Designing a nanobody against a DUF6894 protein from Sphingomonas

The target is a DUF6894 domain-containing protein from the bacterium Sphingomonas, and the sequence used here may be a single domain of it. The binder is a nanobody, the lone variable domain of a heavy-chain antibody.

Target sequence: MLRYFFYIRDGQTFVDLQGTELADIHAAKREAVQFAGHLLSDQPDTAWDGTKWVLRVTDANDLTLFSLTFFATDGAVNCH

Starting nanobody: EVQLVESGGGLVQAGGSLRLSCVASGIIFSTRYLAWYRQPPGNERDWVATIFHTPRLVADSVKGRFTVSRDNAKNTLYLQMNSLEPEDTATYYCWDHSNKIWGQGTLVTVSS

Structure prediction before any mutation:
Amino acid sequence: MLRYFFYIRDGQTFVDLQGTELADIHAAKREAVQFAGHLLSDQPDTAWDGTKWVLRVTDANDLTLFSLTFFATDGAVNCH
Amino acid sequence: EVQLVESGGGLVQAGGSLRLSCVASGIIFSTRYLAWYRQPPGNERDWVATIFHTPRLVADSVKGRFTVSRDNAKNTLYLQMNSLEPEDTATYYCWDHSNKIWGQGTLVTVSS
Repeated sequence: MLRYFFYIRDGQTFVDLQGTELADIHAAKREAVQFAGHLLSDQPDTAWDGTKWVLRVTDANDLTLFSLTFFATDGAVNCH
Repeated sequence: EVQLVESGGGLVQAGGSLRLSCVASGIIFSTRYLAWYRQPPGNERDWVATIFHTPRLVADSVKGRFTVSRDNAKNTLYLQMNSLEPEDTATYYCWDHSNKIWGQGTLVTVSS
């Protein structure tokens, strides 16, 4: 069991001060993907407001172990 | 019928503390994704804190002052608010993402 800390940036910053005990980094990655999926599916319009969405996961020493990044860009057709 | 009922709001002086409760009724109180929002007078709702599965996140503006927790045996989500400031004055709402349900809100007024 290791303790993982989750942070979200989507125009605002959210911090996890308590951390979460998970079995290993693979469990932490699964948790992160499920969390991101729920937020994006529930708030699809805010994903297009130009804000880069980042979920960062650290250990207890604030070492980034991995991050998930979502940003949406228009294609060349919409640039005209 | 699924309902969320907030309580624990009131008038408190700056520097004080309150603990808000959100009691879920029905069988769909999810342990996966619950949140606290607040709506200051005349403003939009702001995301304050969330529990997803086990991670517990608070907005950076309230870190070190607010703590989110839950008691699954009581179907209750908590928001412990310490070192309250006048800027924390708002109606606080409980939100269940899975069912898209808001509570009725509980008013917190912080006086200087």

The site spans a helical stretch of the target, from Glu31 to Asp42, and the strands and loops between Phe6 and Thr20. It offers a mixture of hydrophobic, polar and acidic side chains. Residues are numbered sequentially along each chain, with no antibody numbering scheme.

All the structures and outcomes here come from structure prediction, and nobody has measured binding. A script chooses the swaps, always in the nanobody, and each step is compared with the best design so far. The starting nanobody has no reliable placement on the target, so its residues have no dependable contacts.

Step 1 makes four swaps in the CDR2 region, T50Y/F52L/H53A/V58Y, adding two aromatic rings and removing two others. The result is a predicted loss. The nanobody's position remains uncertain, leaving no contacts to explain the difference.

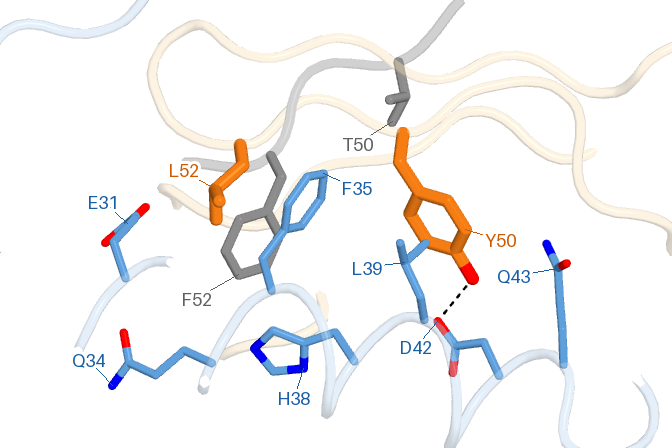
F52L and T50Y near the target's Gln34, Phe35, His38 and Leu39, with old side chains in gray, new ones in orange and target residues in blue. Throughout, dashed lines are the polar contacts of just the one model drawn; the discussion ignores those that don't recur across predictions.

Step 2 tries H53N alone, replacing a CDR2 histidine that has no established partner with a smaller amide. This is expected to hurt. Asparagine can give and take hydrogen bonds, but no settled interface appears around it.

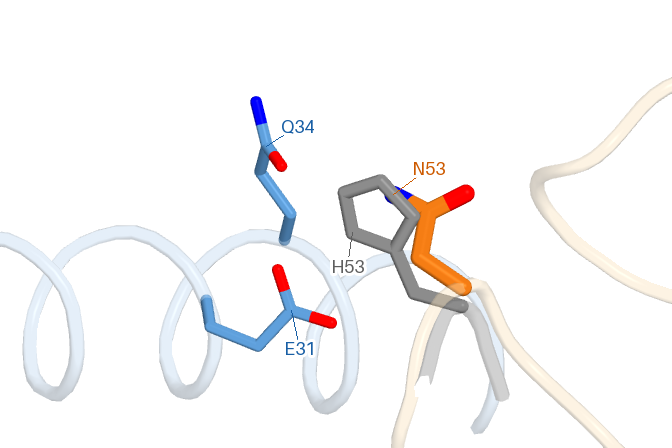
H53N beside the target's Glu31 and Gln34.

In step 3, V58M trades a short, branched CDR2 side chain, also without known contacts, for a longer and more flexible one. The modelled interface deteriorates, and the binding mode is still unresolved.

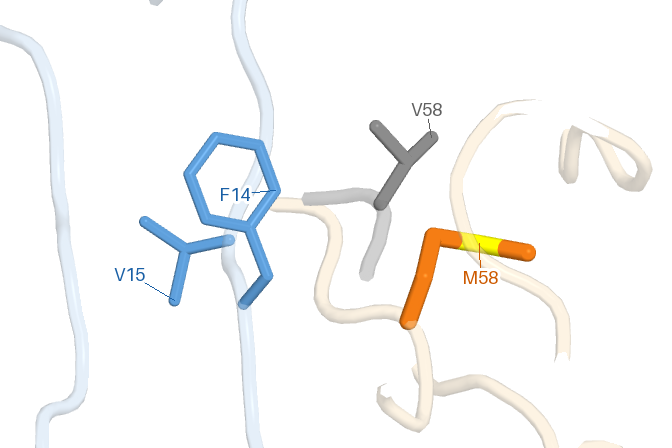
V58M with the target's Phe14 and Val15.

Step 4, V58I/H97F, lengthens the same valine by a carbon and removes the hydrogen-bonding groups from a ring in CDR3. The pair is a predicted loss. With no trustworthy placement before or after, neither swap can be singled out.

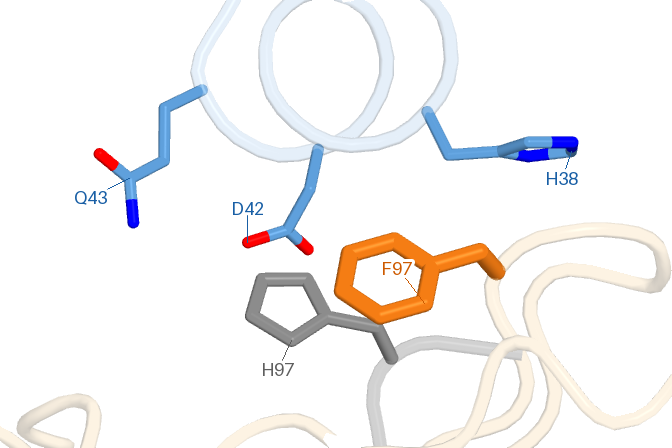
H97F near the target's His38, Asp42 and Gln43.

Step 5 combines that isoleucine with a shorter, mostly neutral residue in place of a CDR1 arginine, R32H/V58I. These swaps are expected to hurt too, and the prediction offers no firm contacts to say why.

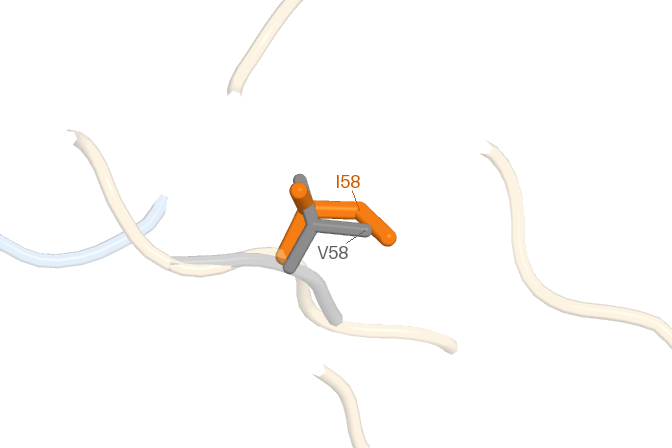
V58I with the old binder laid onto the new pose, and no target residue close enough to be drawn.

Step 6 is R32D/F52A/T54I/L57P, which reverses a charge in CDR1 and alters three CDR2 residues with no defined partners. The modelled interface gets worse. Proline restricts the backbone and alanine gives up a large hydrophobic surface, but with the nanobody still unsettled, these are only possible causes.

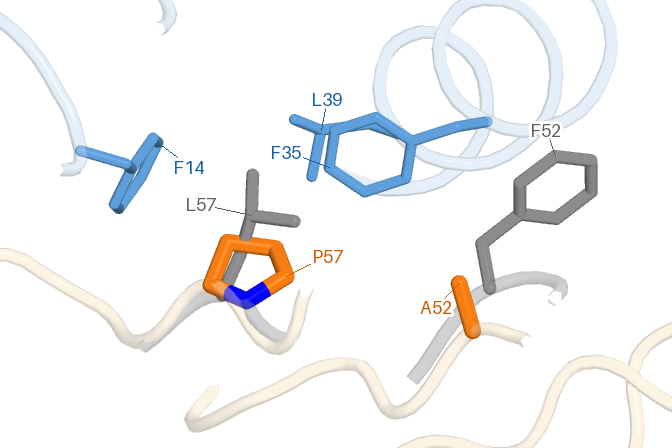
L57P and F52A near the target's Phe14, Phe35 and Leu39, with the old binder laid onto the new pose.

Step 7 returns to CDR2 with T50I/F52V/T54Q/L57N, putting branched hydrophobic residues at the first two positions and amides at the others. It brings a predicted loss, again without a dependable structure to interpret.

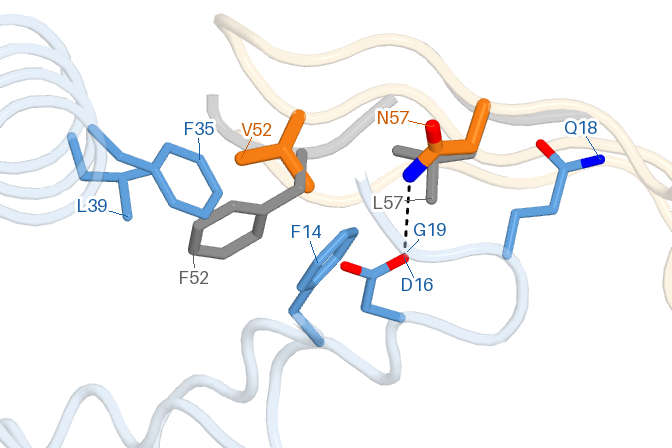
L57N and F52V near the target's Phe14, Asp16, Gln18 and Phe35, with the old binder laid onto the new pose.

In step 8, F52Y/R56E adds a hydroxyl to one CDR2 residue and turns another from positive to negative. Neither has a known contact to lose. The combination is expected to hurt, and the nanobody's placement stays in doubt. The starting sequence remains the best design so far.

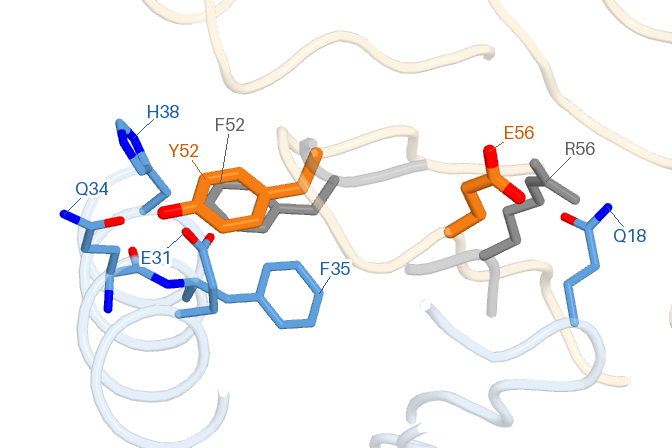
F52Y and R56E with the target's Gln18, Glu31, Gln34, Phe35 and His38.

Step 9 changes two CDR2 neighbors, P55I/R56H, replacing a proline and an arginine that have no defined contacts. The modelled interface improves, and both swaps are carried forward. The nanobody now has a credible position, with its Ile55 against the target's Phe6 and Phe35, and its His56 resting on the target's Gln18 and hydrogen-bonding to it.

Those two phenylalanines come from a strand and a helix, and a branched hydrocarbon side chain is a natural partner for them. Removing proline may also let the loop take a more suitable shape. Because the swaps arrive together, they share the credit.

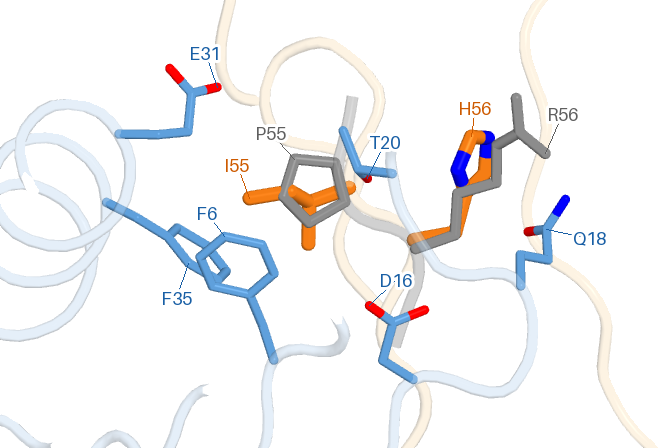
P55I and R56H among the target's Phe6, Gln18, Glu31 and Phe35.

Step 10 tries T54D/L57M in the same loop. The nanobody's Thr54 makes a hydrogen bond involving backbone with the target's Thr20, while its Leu57 nestles among the target's Phe6, Ile8, Asp16 and Phe35. The predicted loss is large. The nanobody no longer has a reliable position at all. Methionine may fill leucine's niche less snugly, or aspartate may bring an unwelcome charge to a site that already has acidic residues. This step cannot separate the two.

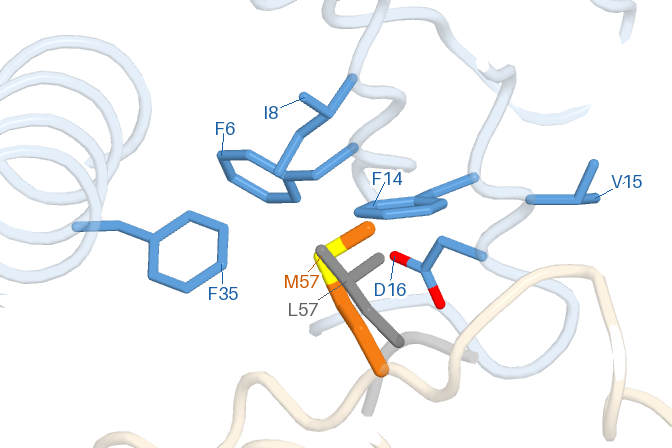
L57M among the target's Phe6, Ile8, Phe14, Asp16 and Phe35.

Step 11 is the single swap H53T. In the best design so far, the nanobody's His53 lies against the target's Glu31 and forms a hydrogen bond with it. Threonine is expected to help, and it stays. It keeps both kinds of contact, so the contacts alone do not explain the gain. Perhaps a compact hydroxyl meets the carboxylate more comfortably than a ring does. Small and polar is no guarantee, since asparagine here was a predicted loss in the unsettled starting design.

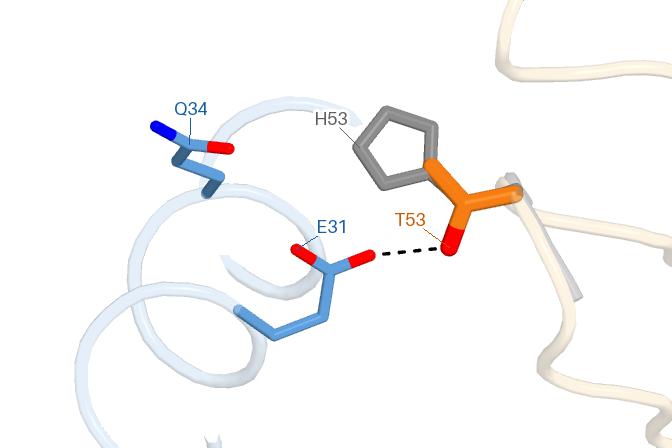
H53T beside the target's Glu31 and Gln34.

Step 12 adds two positive charges with Y33K/T53R. The nanobody's Tyr33, in CDR1, touches the target's His38, Leu39 and Asp42 and hydrogen-bonds to the aspartate, while Thr53 bonds to the target's Glu31. The modelled interface deteriorates.

The new contacts look attractive. Lys33 forms a salt bridge with the target's Asp42 and lies along its Phe35, His38 and Leu39. Arg53 forms a salt bridge with the target's Glu31 and a hydrogen bond with its Gln34. Long, charged side chains are costly to hold still and strip of water, which may outweigh what these pairings offer.

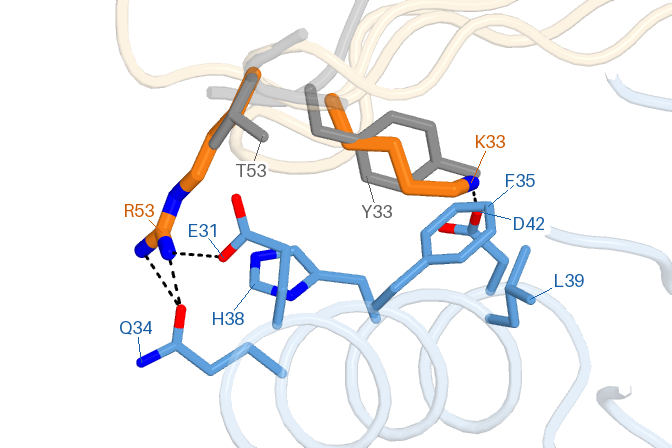
Y33K and T53R along the target's Glu31, Gln34, Phe35, His38, Leu39 and Asp42.

Step 13 makes S30D/F52Y. The nanobody's Ser30, in CDR1, has no lasting contact with the target, whereas its Phe52 sits on the target's Gln34, Phe35 and His38. This is a predicted gain, and both swaps are kept. Tyr52 covers the same residues, Asp30 still has no steady partner, and the nanobody's Trp95 now leans on the target's Asp42. The contacts give little clue to which swap matters. F52Y was also part of the predicted loss in step 8, so its value may depend on the residues around it.

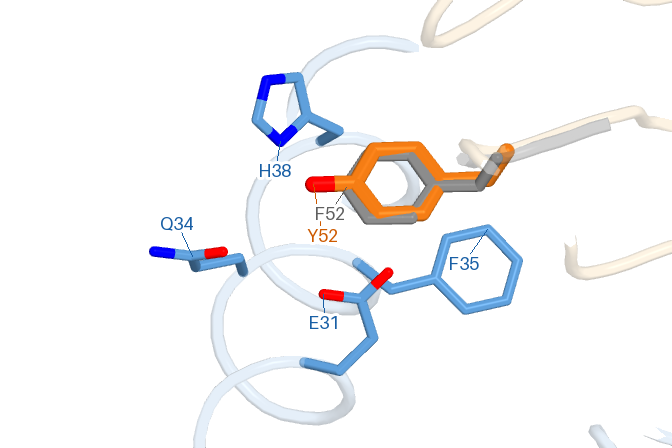
F52Y with the target's Glu31, Gln34, Phe35 and His38.

Step 14 tests Y33K by itself. The nanobody's tyrosine now touches the target's His38 and Asp42, and still hydrogen-bonds to the latter. The swap is expected to hurt badly. The complex loses its well-defined arrangement, and this time lysine alone is responsible. Together with step 12, this suggests that a nearby aspartate is not enough to make a positive charge suitable here.

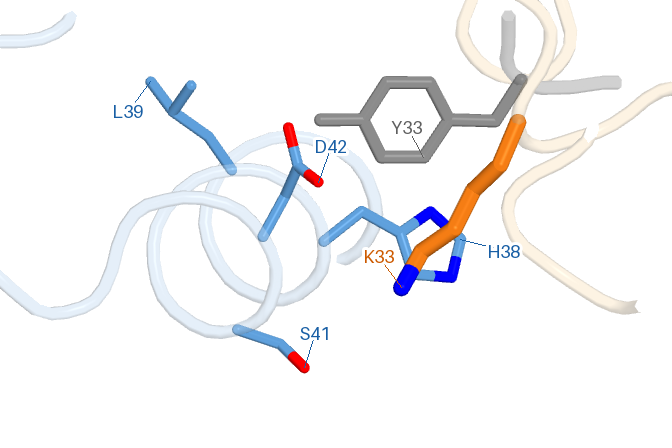
Y33K near the target's His38, Leu39, Ser41 and Asp42.

Step 15, Y33W/K100G, enlarges the same tyrosine and removes the side chain of a CDR3 lysine that only grazes the target's Asp42. The modelled interface deteriorates sharply. Trp33 lies on the target's His38, Leu39 and Asp42 but lacks tyrosine's hydrogen bond, and Gly100 makes no steady contact.

Although the nanobody's Tyr52 gains a hydrogen bond to the target's His38, its Trp95 loses one to Asp42. Its His97 and Asp60 also lose their close contact with the target's His38 and Val15, respectively. The larger ring may crowd its neighbors, or glycine may loosen CDR3.

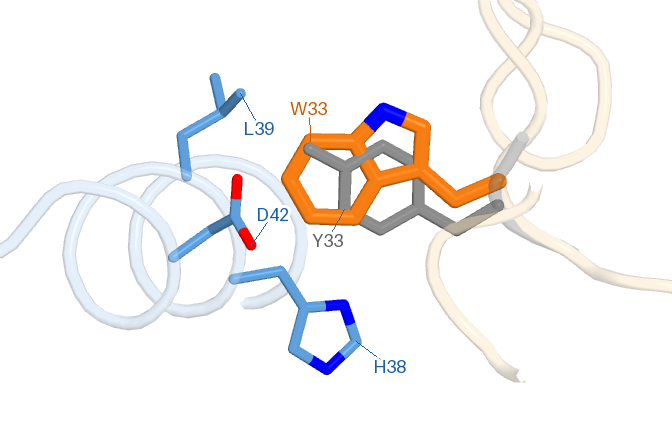
Y33W against the target's His38, Leu39 and Asp42.

Step 16 brings Y33N/T50I/A59L/K100Q. Beforehand, the nanobody's Tyr33 touches the target's His38 and bonds to Asp42, which Lys100 just brushes. In CDR2, Thr50 meets the target's Phe35 and Ala59 meets its Phe14. The set gives a predicted gain and becomes the best design so far.

Asn33 preserves the hydrogen bond to the target's Asp42, and Gln100 remains marginal. Ile50 reaches the target's Leu39 as well as Phe35, and Leu59 reaches its Gln12 as well as Phe14. In the nanobody's framework, Trp47 gains contact with the target's Gln43 while Tyr37 loses a hydrogen bond to it. A plausible reading is that the larger hydrophobic residues cover more surface while a small, neutral amide satisfies the aspartate, though no swap is tested alone.

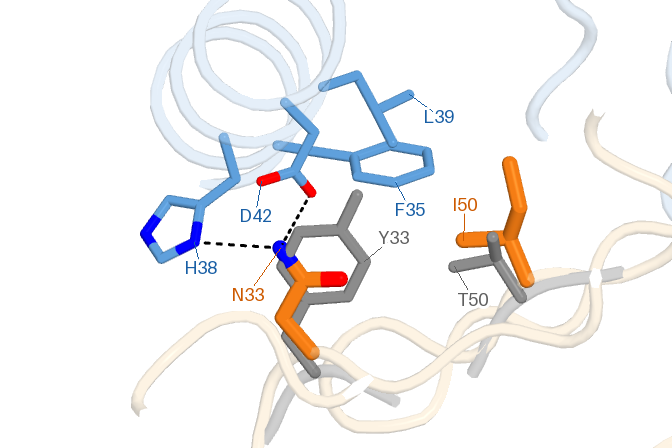
Y33N and T50I with the target's Phe35, His38, Leu39 and Asp42.

Step 17 tries L59M/H97S. The nanobody's Leu59 rests on the target's Gln12 and Phe14, and its His97 both lies against and hydrogen-bonds to the target's His38 and Asp42. The pair is expected to hurt. Met59 retains only Phe14, and Ser97 only a hydrogen bond to His38. The nanobody's Asn33 picks up contact with that histidine, but apparently this does not make up for the thinner coverage at both ends of the site.

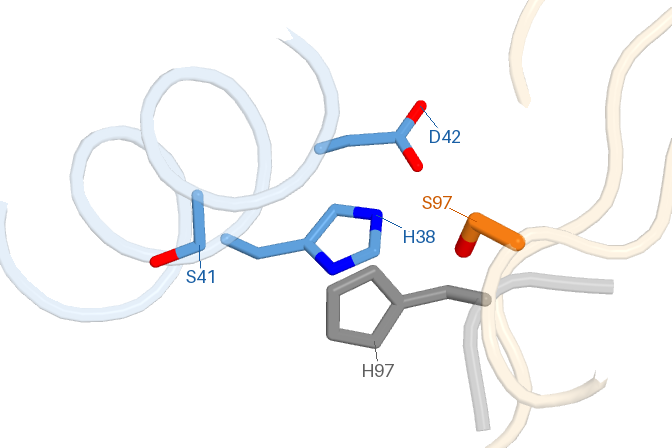
H97S near the target's His38, Ser41 and Asp42.

Step 18 is H56I/L59A. The nanobody's His56 sits against the target's Gln18, and Leu59 again starts out on its Gln12 and Phe14. The outcome is a predicted loss. Ile56 only skims the target's Val15, Asp16 and Gln18, and Ala59 gives up Gln12. Elsewhere, the nanobody's Tyr37 regains its bond to the target's Gln43, and Ile50 and Leu57 add contacts with the target's Phe14 and Val15, respectively. Both replacements for Leu59 lose Gln12, which hints that leucine's reach matters, although each comes with another swap.

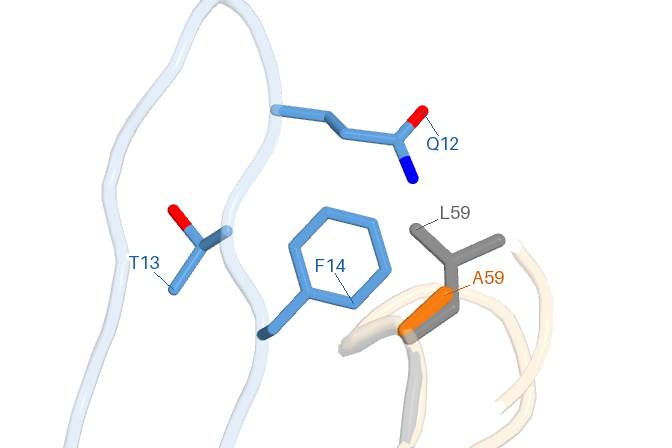
L59A beside the target's Gln12, Thr13 and Phe14.

The best design overall is the one from step 16, carrying S30D/Y33N/T50I/F52Y/H53T/P55I/R56H/A59L/K100Q. It represents a large predicted gain over the start, and its interface is modelled with confidence.

Final nanobody: EVQLVESGGGLVQAGGSLRLSCVASGIIFDTRNLAWYRQPPGNERDWVAIIYTTIHLVLDSVKGRFTVSRDNAKNTLYLQMNSLEPEDTATYYCWDHSNQIWGQGTLVTVSS

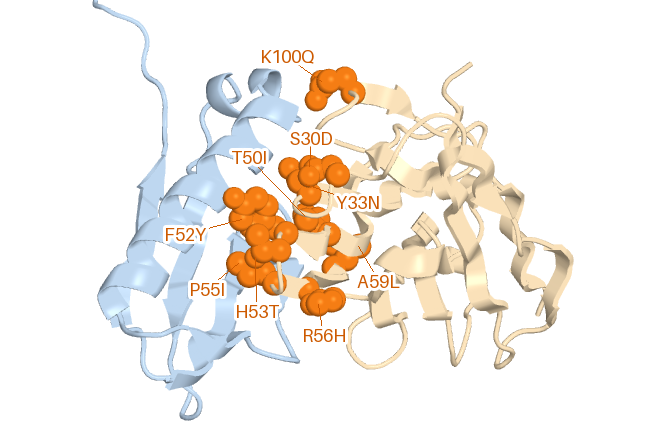
The whole final complex, with the target in pale blue, the nanobody in pale orange and side chains that differ from the start as orange spheres.

The predictions favor a binder that covers the target's hydrophobic patch of Phe6, Ile8, Phe14, Phe35 and Leu39, mostly through CDR2. Branched hydrophobic side chains at nanobody positions 50, 55, 57 and 59 do much of this, helped by framework Trp47 and an aromatic ring at 52 lying along the helix. The nanobody's Val58 and Asp60 add backbone-to-backbone hydrogen bonds with the target's Val15 and Thr13, pairing with the edge of its strand.

Around that patch, the predictions favor neutral polar partners. The nanobody's Thr53 meets the target's Glu31, Thr54 meets Thr20, and His56 rests on Gln18. Its Asn33, Trp95 and His97 all hydrogen-bond to the target's Asp42, with His97 also holding His38. The clearest thing to avoid is lysine at 33, despite the tempting salt bridge. On weaker evidence from combined swaps, the predictions also disfavor arginine at 53, tryptophan at 33 with glycine at 100, aspartate at 54 with methionine at 57, and giving up His56, Leu59 or His97.